Designing a minibinder against a bacterial DUF4935 domain-containing protein

The starting design is a 64-residue minibinder that lays its first two helices against a DUF4935 domain-containing protein from bacteria. All structures here are modeled, and every effect on binding is a prediction drawn from them, not a measurement.

Target sequence: MQKENPVLFIDTCSILDIINSLHMSSLSEKYAISALELSKLHGSDIWLTTSQNVREEWSDNIDSVIATMDREASKVDRNVSSMLQVSNILLNASYSMPQKISSLNVSTHIRALSENVLNTCLLLERKDEHTLRAMQRVRKNEAPARKGKPEPKDCEIVECFLELGQELRNSGFTQKLIFFTANKDDFGTNRELKQPLDTQFLAINAELINNIDHVLAIARGQA

Starting binder sequence: SPDWFIYLIKVFGLNLDDDKEAAIKKLEIFKKVIKKNLKTATPEQKKELEKLEKQIEKKIKELE

Predicted complex (target, then binder):
Amino acid sequence: MQKENPVLFIDTCSILDIINSLHMSSLSEKYAISALELSKLHGSDIWLTTSQNVREEWSDNIDSVIATMDREASKVDRNVSSMLQVSNILLNASYSMPQKISSLNVSTHIRALSENVLNTCLLLERKDEHTLRAMQRVRKNEAPARKGKPEPKDCEIVECFLELGQELRNSGFTQKLIFFTANKDDFGTNRELKQPLDTQFLAINAELINNIDHVLAIARGQA
Amino acid sequence: SPDWFIYLIKVFGLNLDDDKEAAIKKLEIFKKVIKKNLKTATPEQKKELEKLEKQIEKKIKELE
């Protein structure tokens, strides 16, 4: 065996953040670029995986996420236009916006990028036993479920990951096994995983990572 | 050990939910990695990898 590559499981929010990273004042295009770079490393340097539950959740939410992006683009256009109108009056000038952001149809292209990342991932099939174990987490308030916030979809996703990890380790896999999620609130961080994920990740020698650039460094053999 | 990689192909190589183009790309990647592993495989592993390679090639042809 020439090379044993890390295995990465990608959560829904990490795929949707490709779009969400572009419309918030503190976000940059770097996440979308990093996601594209990561997808190019699939098979050669890292194995990208996800589940049917993640694909379905992406499908259920993608139109709403794109609509939010389009509304934010229109809001930027209105704000810039208003600032130019005031500036023209004060400076006796005729500055104009060279291009409306809302007219660039960026949302069409970024939707296609997020879909391409999702379609690059190896897809774990849904199993009834994942659903049954997820319901047990909800009933017991075990992460990612908690009292008052059941999160059945996240519970099902993590059951899928835990089974993948166990089966890989049983088959002799020794490389890094990573759950990639932006959702610190429900899952925690690698240093402080929500219970009982701490014990469950330890049992399969899995890591939780919240940062895509950290994942890229691992894929490139730099971490 | 190629056992985990054989597991990975068996679990993921028959995914029916992908569209035709995405499925072919995934299968082509598996075929490429199988060829790399054949150089260092034991006779038993080589036999299984060659069987999987044939199954992958048939699946690609069916999708095309």

On binder helix 1, W4 lies against target E4, W47, S171 and F173, and makes a backbone hydrogen bond with S171. Binder F5 and L8 also meet target W47, Y7 rests on target E167 and L168, and F12 covers target T49, L164 and the strand from L122 to L124. From helix 2, binder I29, F30 and V33 reach target W47, while K26 hydrogen bonds to the backbone of target N119 and C121. Each variant is built on and compared with the baseline, the best design up to that point.

If the binder acquires D17H and D18G, the complex is predicted to be more stable. Both residues lie in the loop between helices 1 and 2, where the aspartates only graze target R55 and, for D17, L123. H17 hydrogen bonds to target R55 and the backbone of C121, and rests against N119 and L123. G18 just brushes target N119. A ring that offers both polar bonding and a flat packing face plausibly suits this mixed patch, though the changes come together and share the credit. Both enter the baseline.

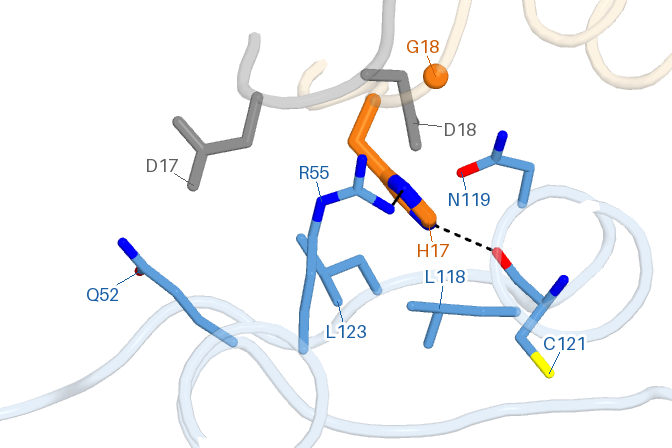
Binder D17H and D18G near target R55, N119, C121 and L123, with old side chains in gray, new ones in orange and target residues in blue. Throughout, dashed lines are the polar contacts of just the one model drawn; the discussion ignores those that don't recur across predictions.

Relative to the baseline, D3S with F12Y seems, in the model, to strongly disfavor complex formation. In helix 1, S3 trades packing against target S171 for a hydrogen bond to its backbone. Y12 keeps target L122, L124 and L164 but loses T49 and L123, while binder N15 gains a bond to the L123 backbone. A hydroxyl may be hard to accommodate among these leucines, but D3S could also be responsible. Neither change is kept.

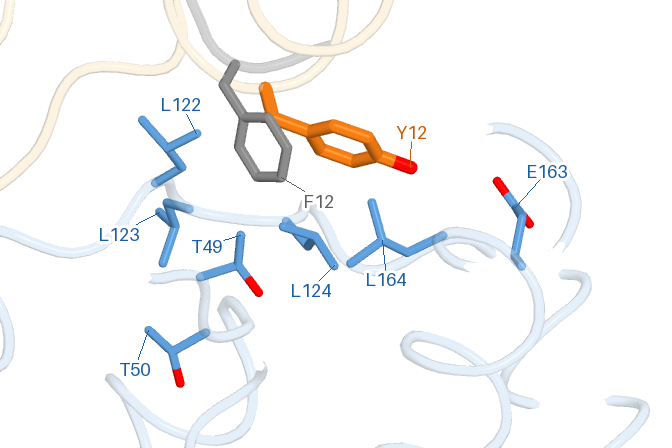
Binder F12Y beside target T49, L122, L123, L124 and L164.

Next comes V33N. Predicted verdict: a gain. The valine in helix 2 lies against target Q2 and W47. Asparagine gives up Q2, stays on W47 and adds a hydrogen bond to the backbone of target G43. The likely benefit is that a short amide can reach a loop backbone to which valine's side chain cannot bond. N33 is carried forward.

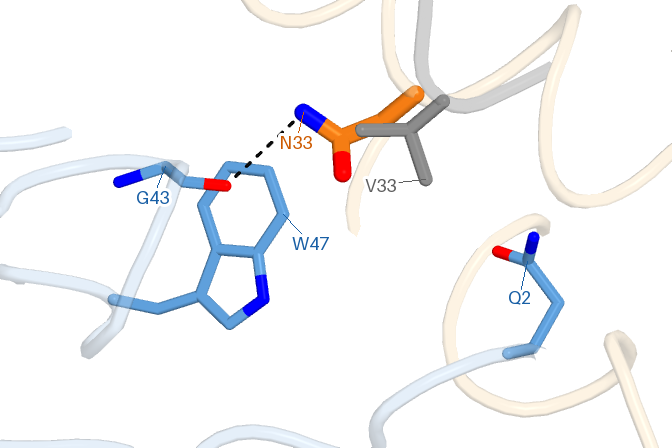
Binder V33N with target Q2, G43 and W47.

With H17D and N37F, the complex is expected to be about as stable as before. Restoring the loop aspartate removes the bonds to target R55 and C121 and leaves only packing on L123. In helix 2, F37 packs against target Q2 where the asparagine hydrogen bonded to it. Binder W4 also gains a bond to target E4, and K36 leaves Q2. The changes may offset each other, or the histidine may matter less than its contacts suggest. The baseline stands.

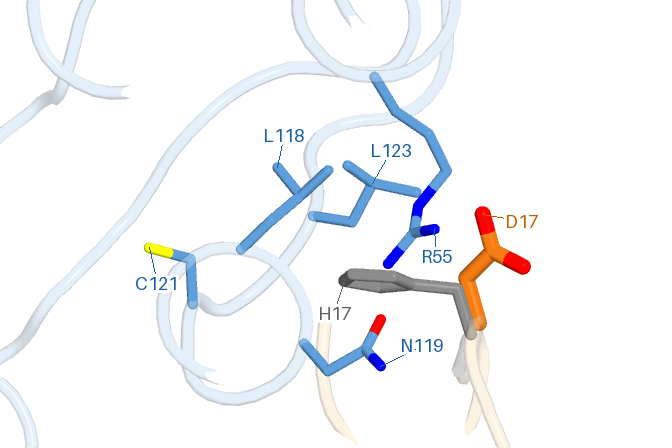
Binder H17D with target R55, L118, N119, C121 and L123.

Against the baseline, W4R with H17Y is predicted to work heavily against complex formation. The model cannot place this variant reliably, so there are no new contacts to read. The pair removes both the tryptophan lying among target W47, L168 and F173 and the histidine bonded to target R55 and C121. Arginine is probably a poor substitute on that nonpolar patch, and tyrosine may be too large for the loop site, but their effects cannot be separated. Both are discarded.

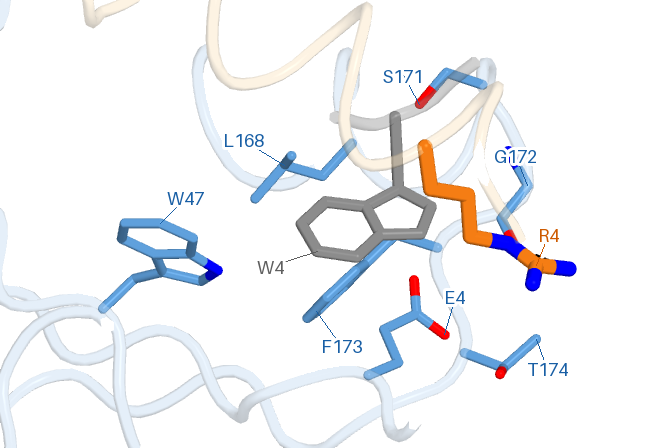
Binder W4R with target E4, W47, L168, S171 and F173.

The next variant carries N37D. Computed verdict: a large loss. The hydrogen bond from binder N37 to target Q2 fades to a glancing contact, and binder N33 bonds to Q2 instead. Farther off, binder H17 loses its contacts with target N119 and C121. Phenylalanine was tolerated here alongside H17D, so the new negative charge is a likelier culprit than the missing bond, although the contacts do not fully explain so large a drop. N37 stays.

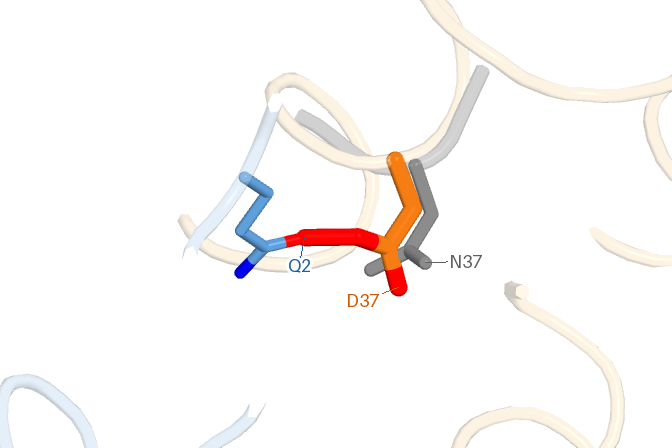
Binder N37D next to target Q2.

Assuming the binder takes on L14F, the modeled complex becomes more stable. Neither leucine nor phenylalanine at this loop position keeps any lasting contact with the target, so the interface does not explain the result. The larger ring might help the binder hold its own shape, but that is conjecture. F14 joins the baseline.

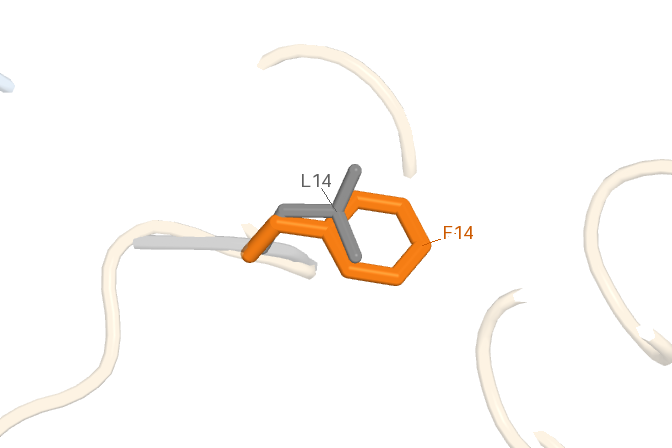
Binder L14F, with no target residue close enough to be drawn.

Compared with the baseline, V11K appears to leave predicted complex formation about the same. The valine in helix 1 only skims target L124. Lysine forms salt bridges with target E163 and E167, and binder Y7 gains a hydrogen bond to E167. However, K11 also comes near the like charge of target K127, binder F12 loses target T49, and N15 loses its bond to the target L123 backbone. These costs, with that of stripping water from charged groups, may cancel the benefit. The baseline keeps V11.

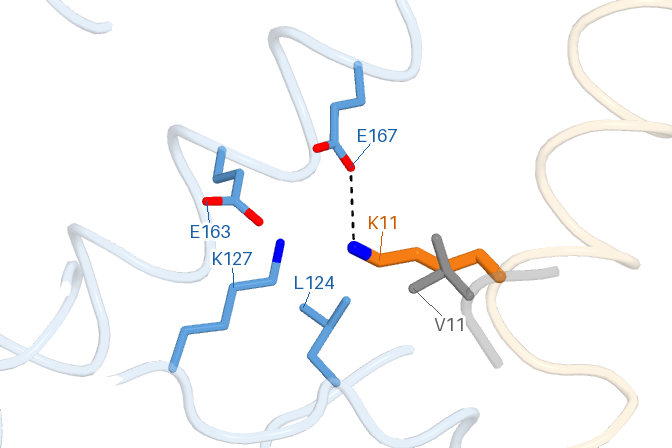
Binder V11K among target L124, K127, E163 and E167.

G18V follows. Predicted verdict: a loss. Valine makes fuller contact with target N119 than glycine does, but neighboring binder H17 loses both N119 and its bond to the target C121 backbone. A branched side chain restricts the backbone and takes up room, which may push the loop out of the shape that seats the histidine. G18 is retained.

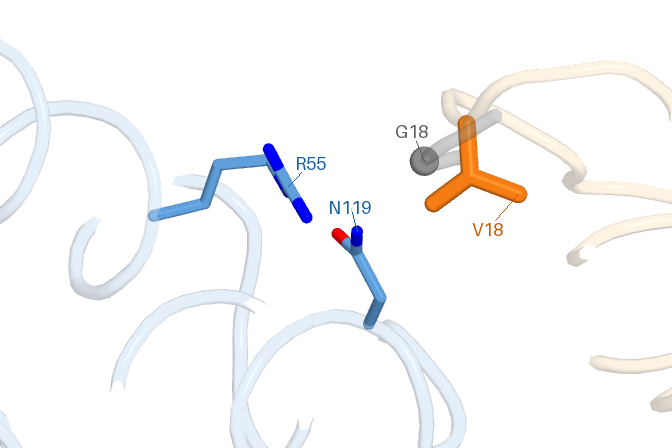
Binder G18V near target R55 and N119.

Should the binder acquire N15A, the complex is expected to be less stable. Alanine still touches target E125 but cannot make the asparagine's hydrogen bond to the backbone of target L123. Binder H17 again lets go of target N119 and C121. This suggests that a polar side chain at 15 helps fasten the loop along the target strand. The change is dropped.

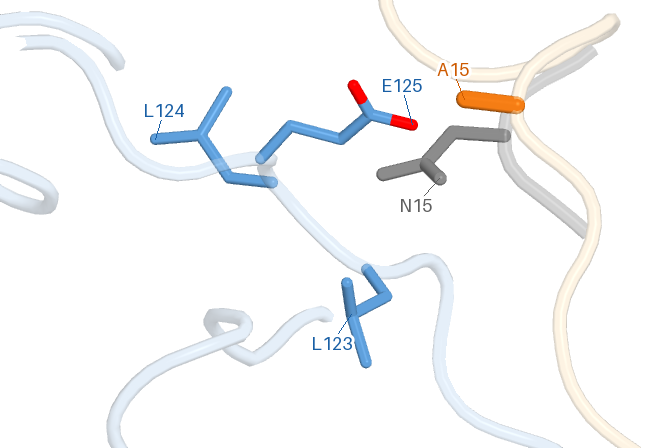
Binder N15A beside target L123, L124 and E125.

Relative to the baseline, V11K together with F12M seems to favor formation of the modeled complex. K11 again bridges to target E163 and E167 near K127, and now packs against L124 too. M12 keeps the phenylalanine's contacts with target T49 and L122 to L124, giving up L164. Binder Y7 bonds to target E167 and N15 settles onto L123, though K26 loses its bond to C121. Since V11K alone is neutral on the same baseline, the gain points to methionine, by itself or in concert with lysine. Its flexible, nonpolar chain may fit the strand while leaving room for its neighbors. Both changes are carried forward.

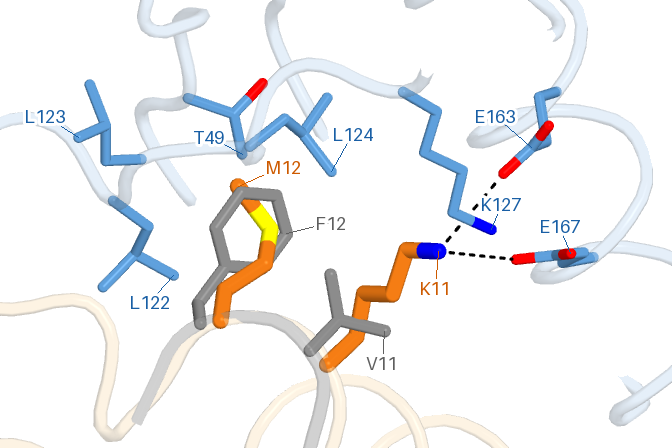
Binder V11K and F12M with target T49, L122, L123, L124, K127, E163 and E167.

The next variant combines L8F and N15T. Computed verdict: neutral. In helix 1, F8 adds target T49 and L168 to the leucine's contacts with W47 and L122, but binder W4 loses its contact with W47. In the loop, T15 stays against target L123 and E125, with its hydrogen bond going to E125 in place of the L123 backbone. The pair appears to rearrange contacts without improving the fit, and the baseline is unchanged.

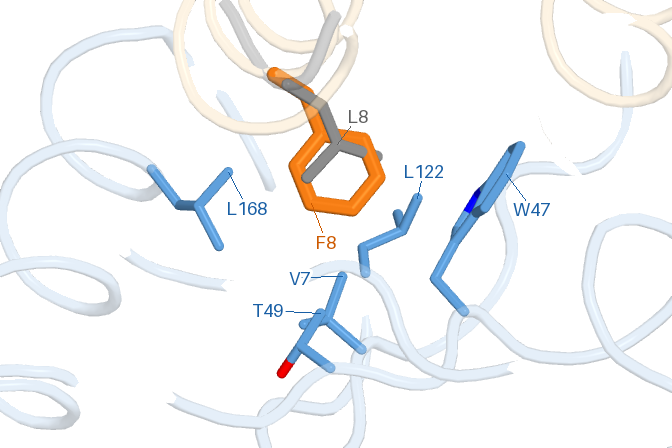
Binder L8F with target W47, T49, L122 and L168.

If the binder takes on K26N, the complex is predicted to be about as stable as before. The lysine in helix 2 bonds to the backbone of target N119 and lies against T120. Asparagine instead bonds to target H42 and the T120 backbone and packs against L122. Binder A22 gains contact with target N119, while I29 loses H42. This looks like an even exchange, and K26 remains.

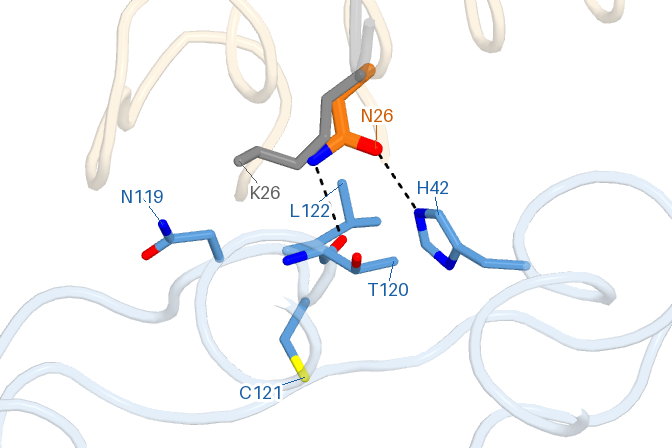
Binder K26N among target H42, N119, T120 and L122.

Set against the baseline, K26H also seems to leave predicted complex formation essentially unaffected. Histidine gives up the lysine's contacts and only brushes target L122, while binder A22 again meets target N119. With so little consequence from losing them, the hydrogen bonds at position 26 probably contribute little. The change is not adopted.

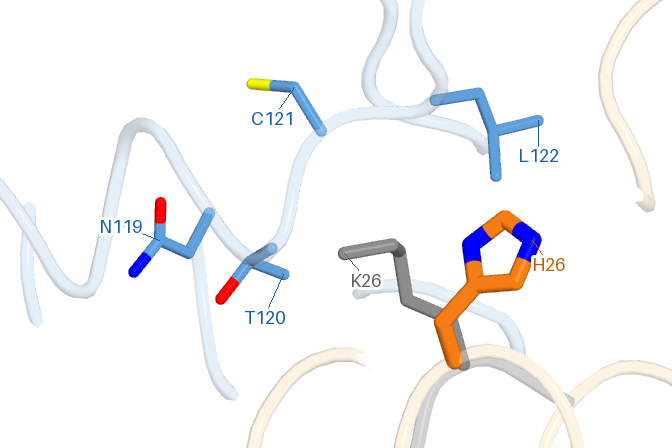
Binder K26H near target N119, T120, C121 and L122.

Then comes H17R. Predicted verdict: a large loss. The model finds no dependable placement for this variant. Histidine bonds to target R55 and the C121 backbone, whereas arginine would bring a long, positively charged chain up to R55. Repulsion and crowding are both plausible causes. H17 is kept.

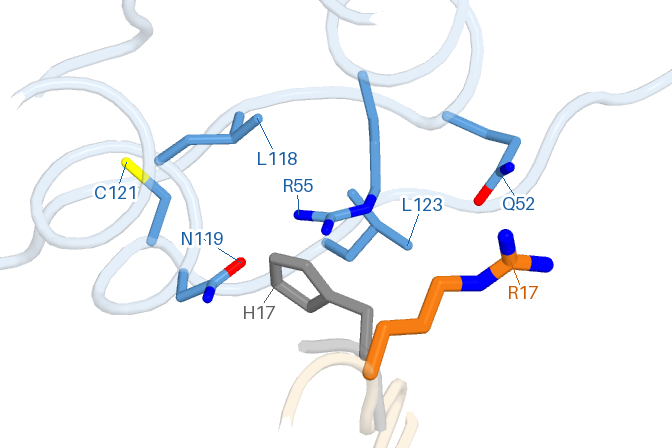
Binder H17R, with the variant laid onto the earlier design's pose, near target R55, N119, C121 and L123.

The best design overall carries V11K, F12M, L14F, D17H, D18G and V33N. It is predicted to bind far better than the starting design, and its interface is modeled with confidence.

Final binder sequence: SPDWFIYLIKKMGFNLHGDKEAAIKKLEIFKKNIKKNLKTATPEQKKELEKLEKQIEKKIKELE

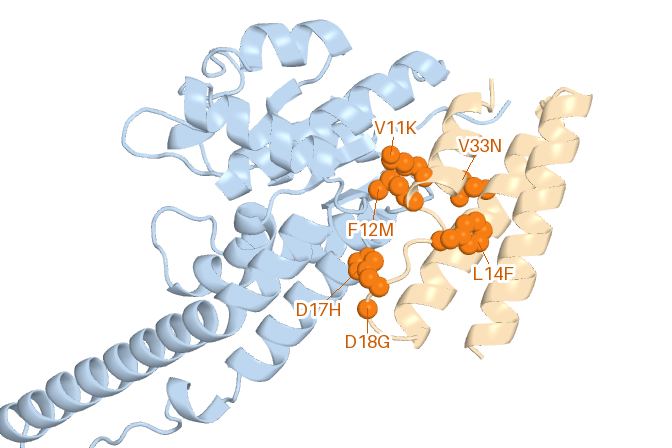
The whole final complex, with the target in pale blue, the binder in pale orange and side chains that differ from the start as orange spheres.

For this target, the predictions favor a nonpolar core bordered by short polar side chains that reach the target's backbone. Binder W4, F5, L8, I29 and F30 surround target W47, and Y7 lies on target E167 and L168. Position 12 covers target T49 and L122 to L124, where flexible methionine does well with K11 beside it, bridging to target E163 and E167. At the border, the models favor asparagine at binder 33 for the target G43 backbone, a hydrogen-bonding residue at 15 for target L123 or E125, and histidine at 17 for target R55 and C121, followed by glycine at 18. They also prefer phenylalanine at binder 14, away from the interface, while position 26 accepts lysine, asparagine or histidine.

The predictions argue against arginine at binder 17, aspartate at 37, valine at 18 and alanine at 15. The pairs W4R with H17Y and D3S with F12Y are also best avoided, though neither loss can be pinned on one change. Added contacts or salt bridges alone do not ensure a predicted gain, especially when neighboring residues lose their hold.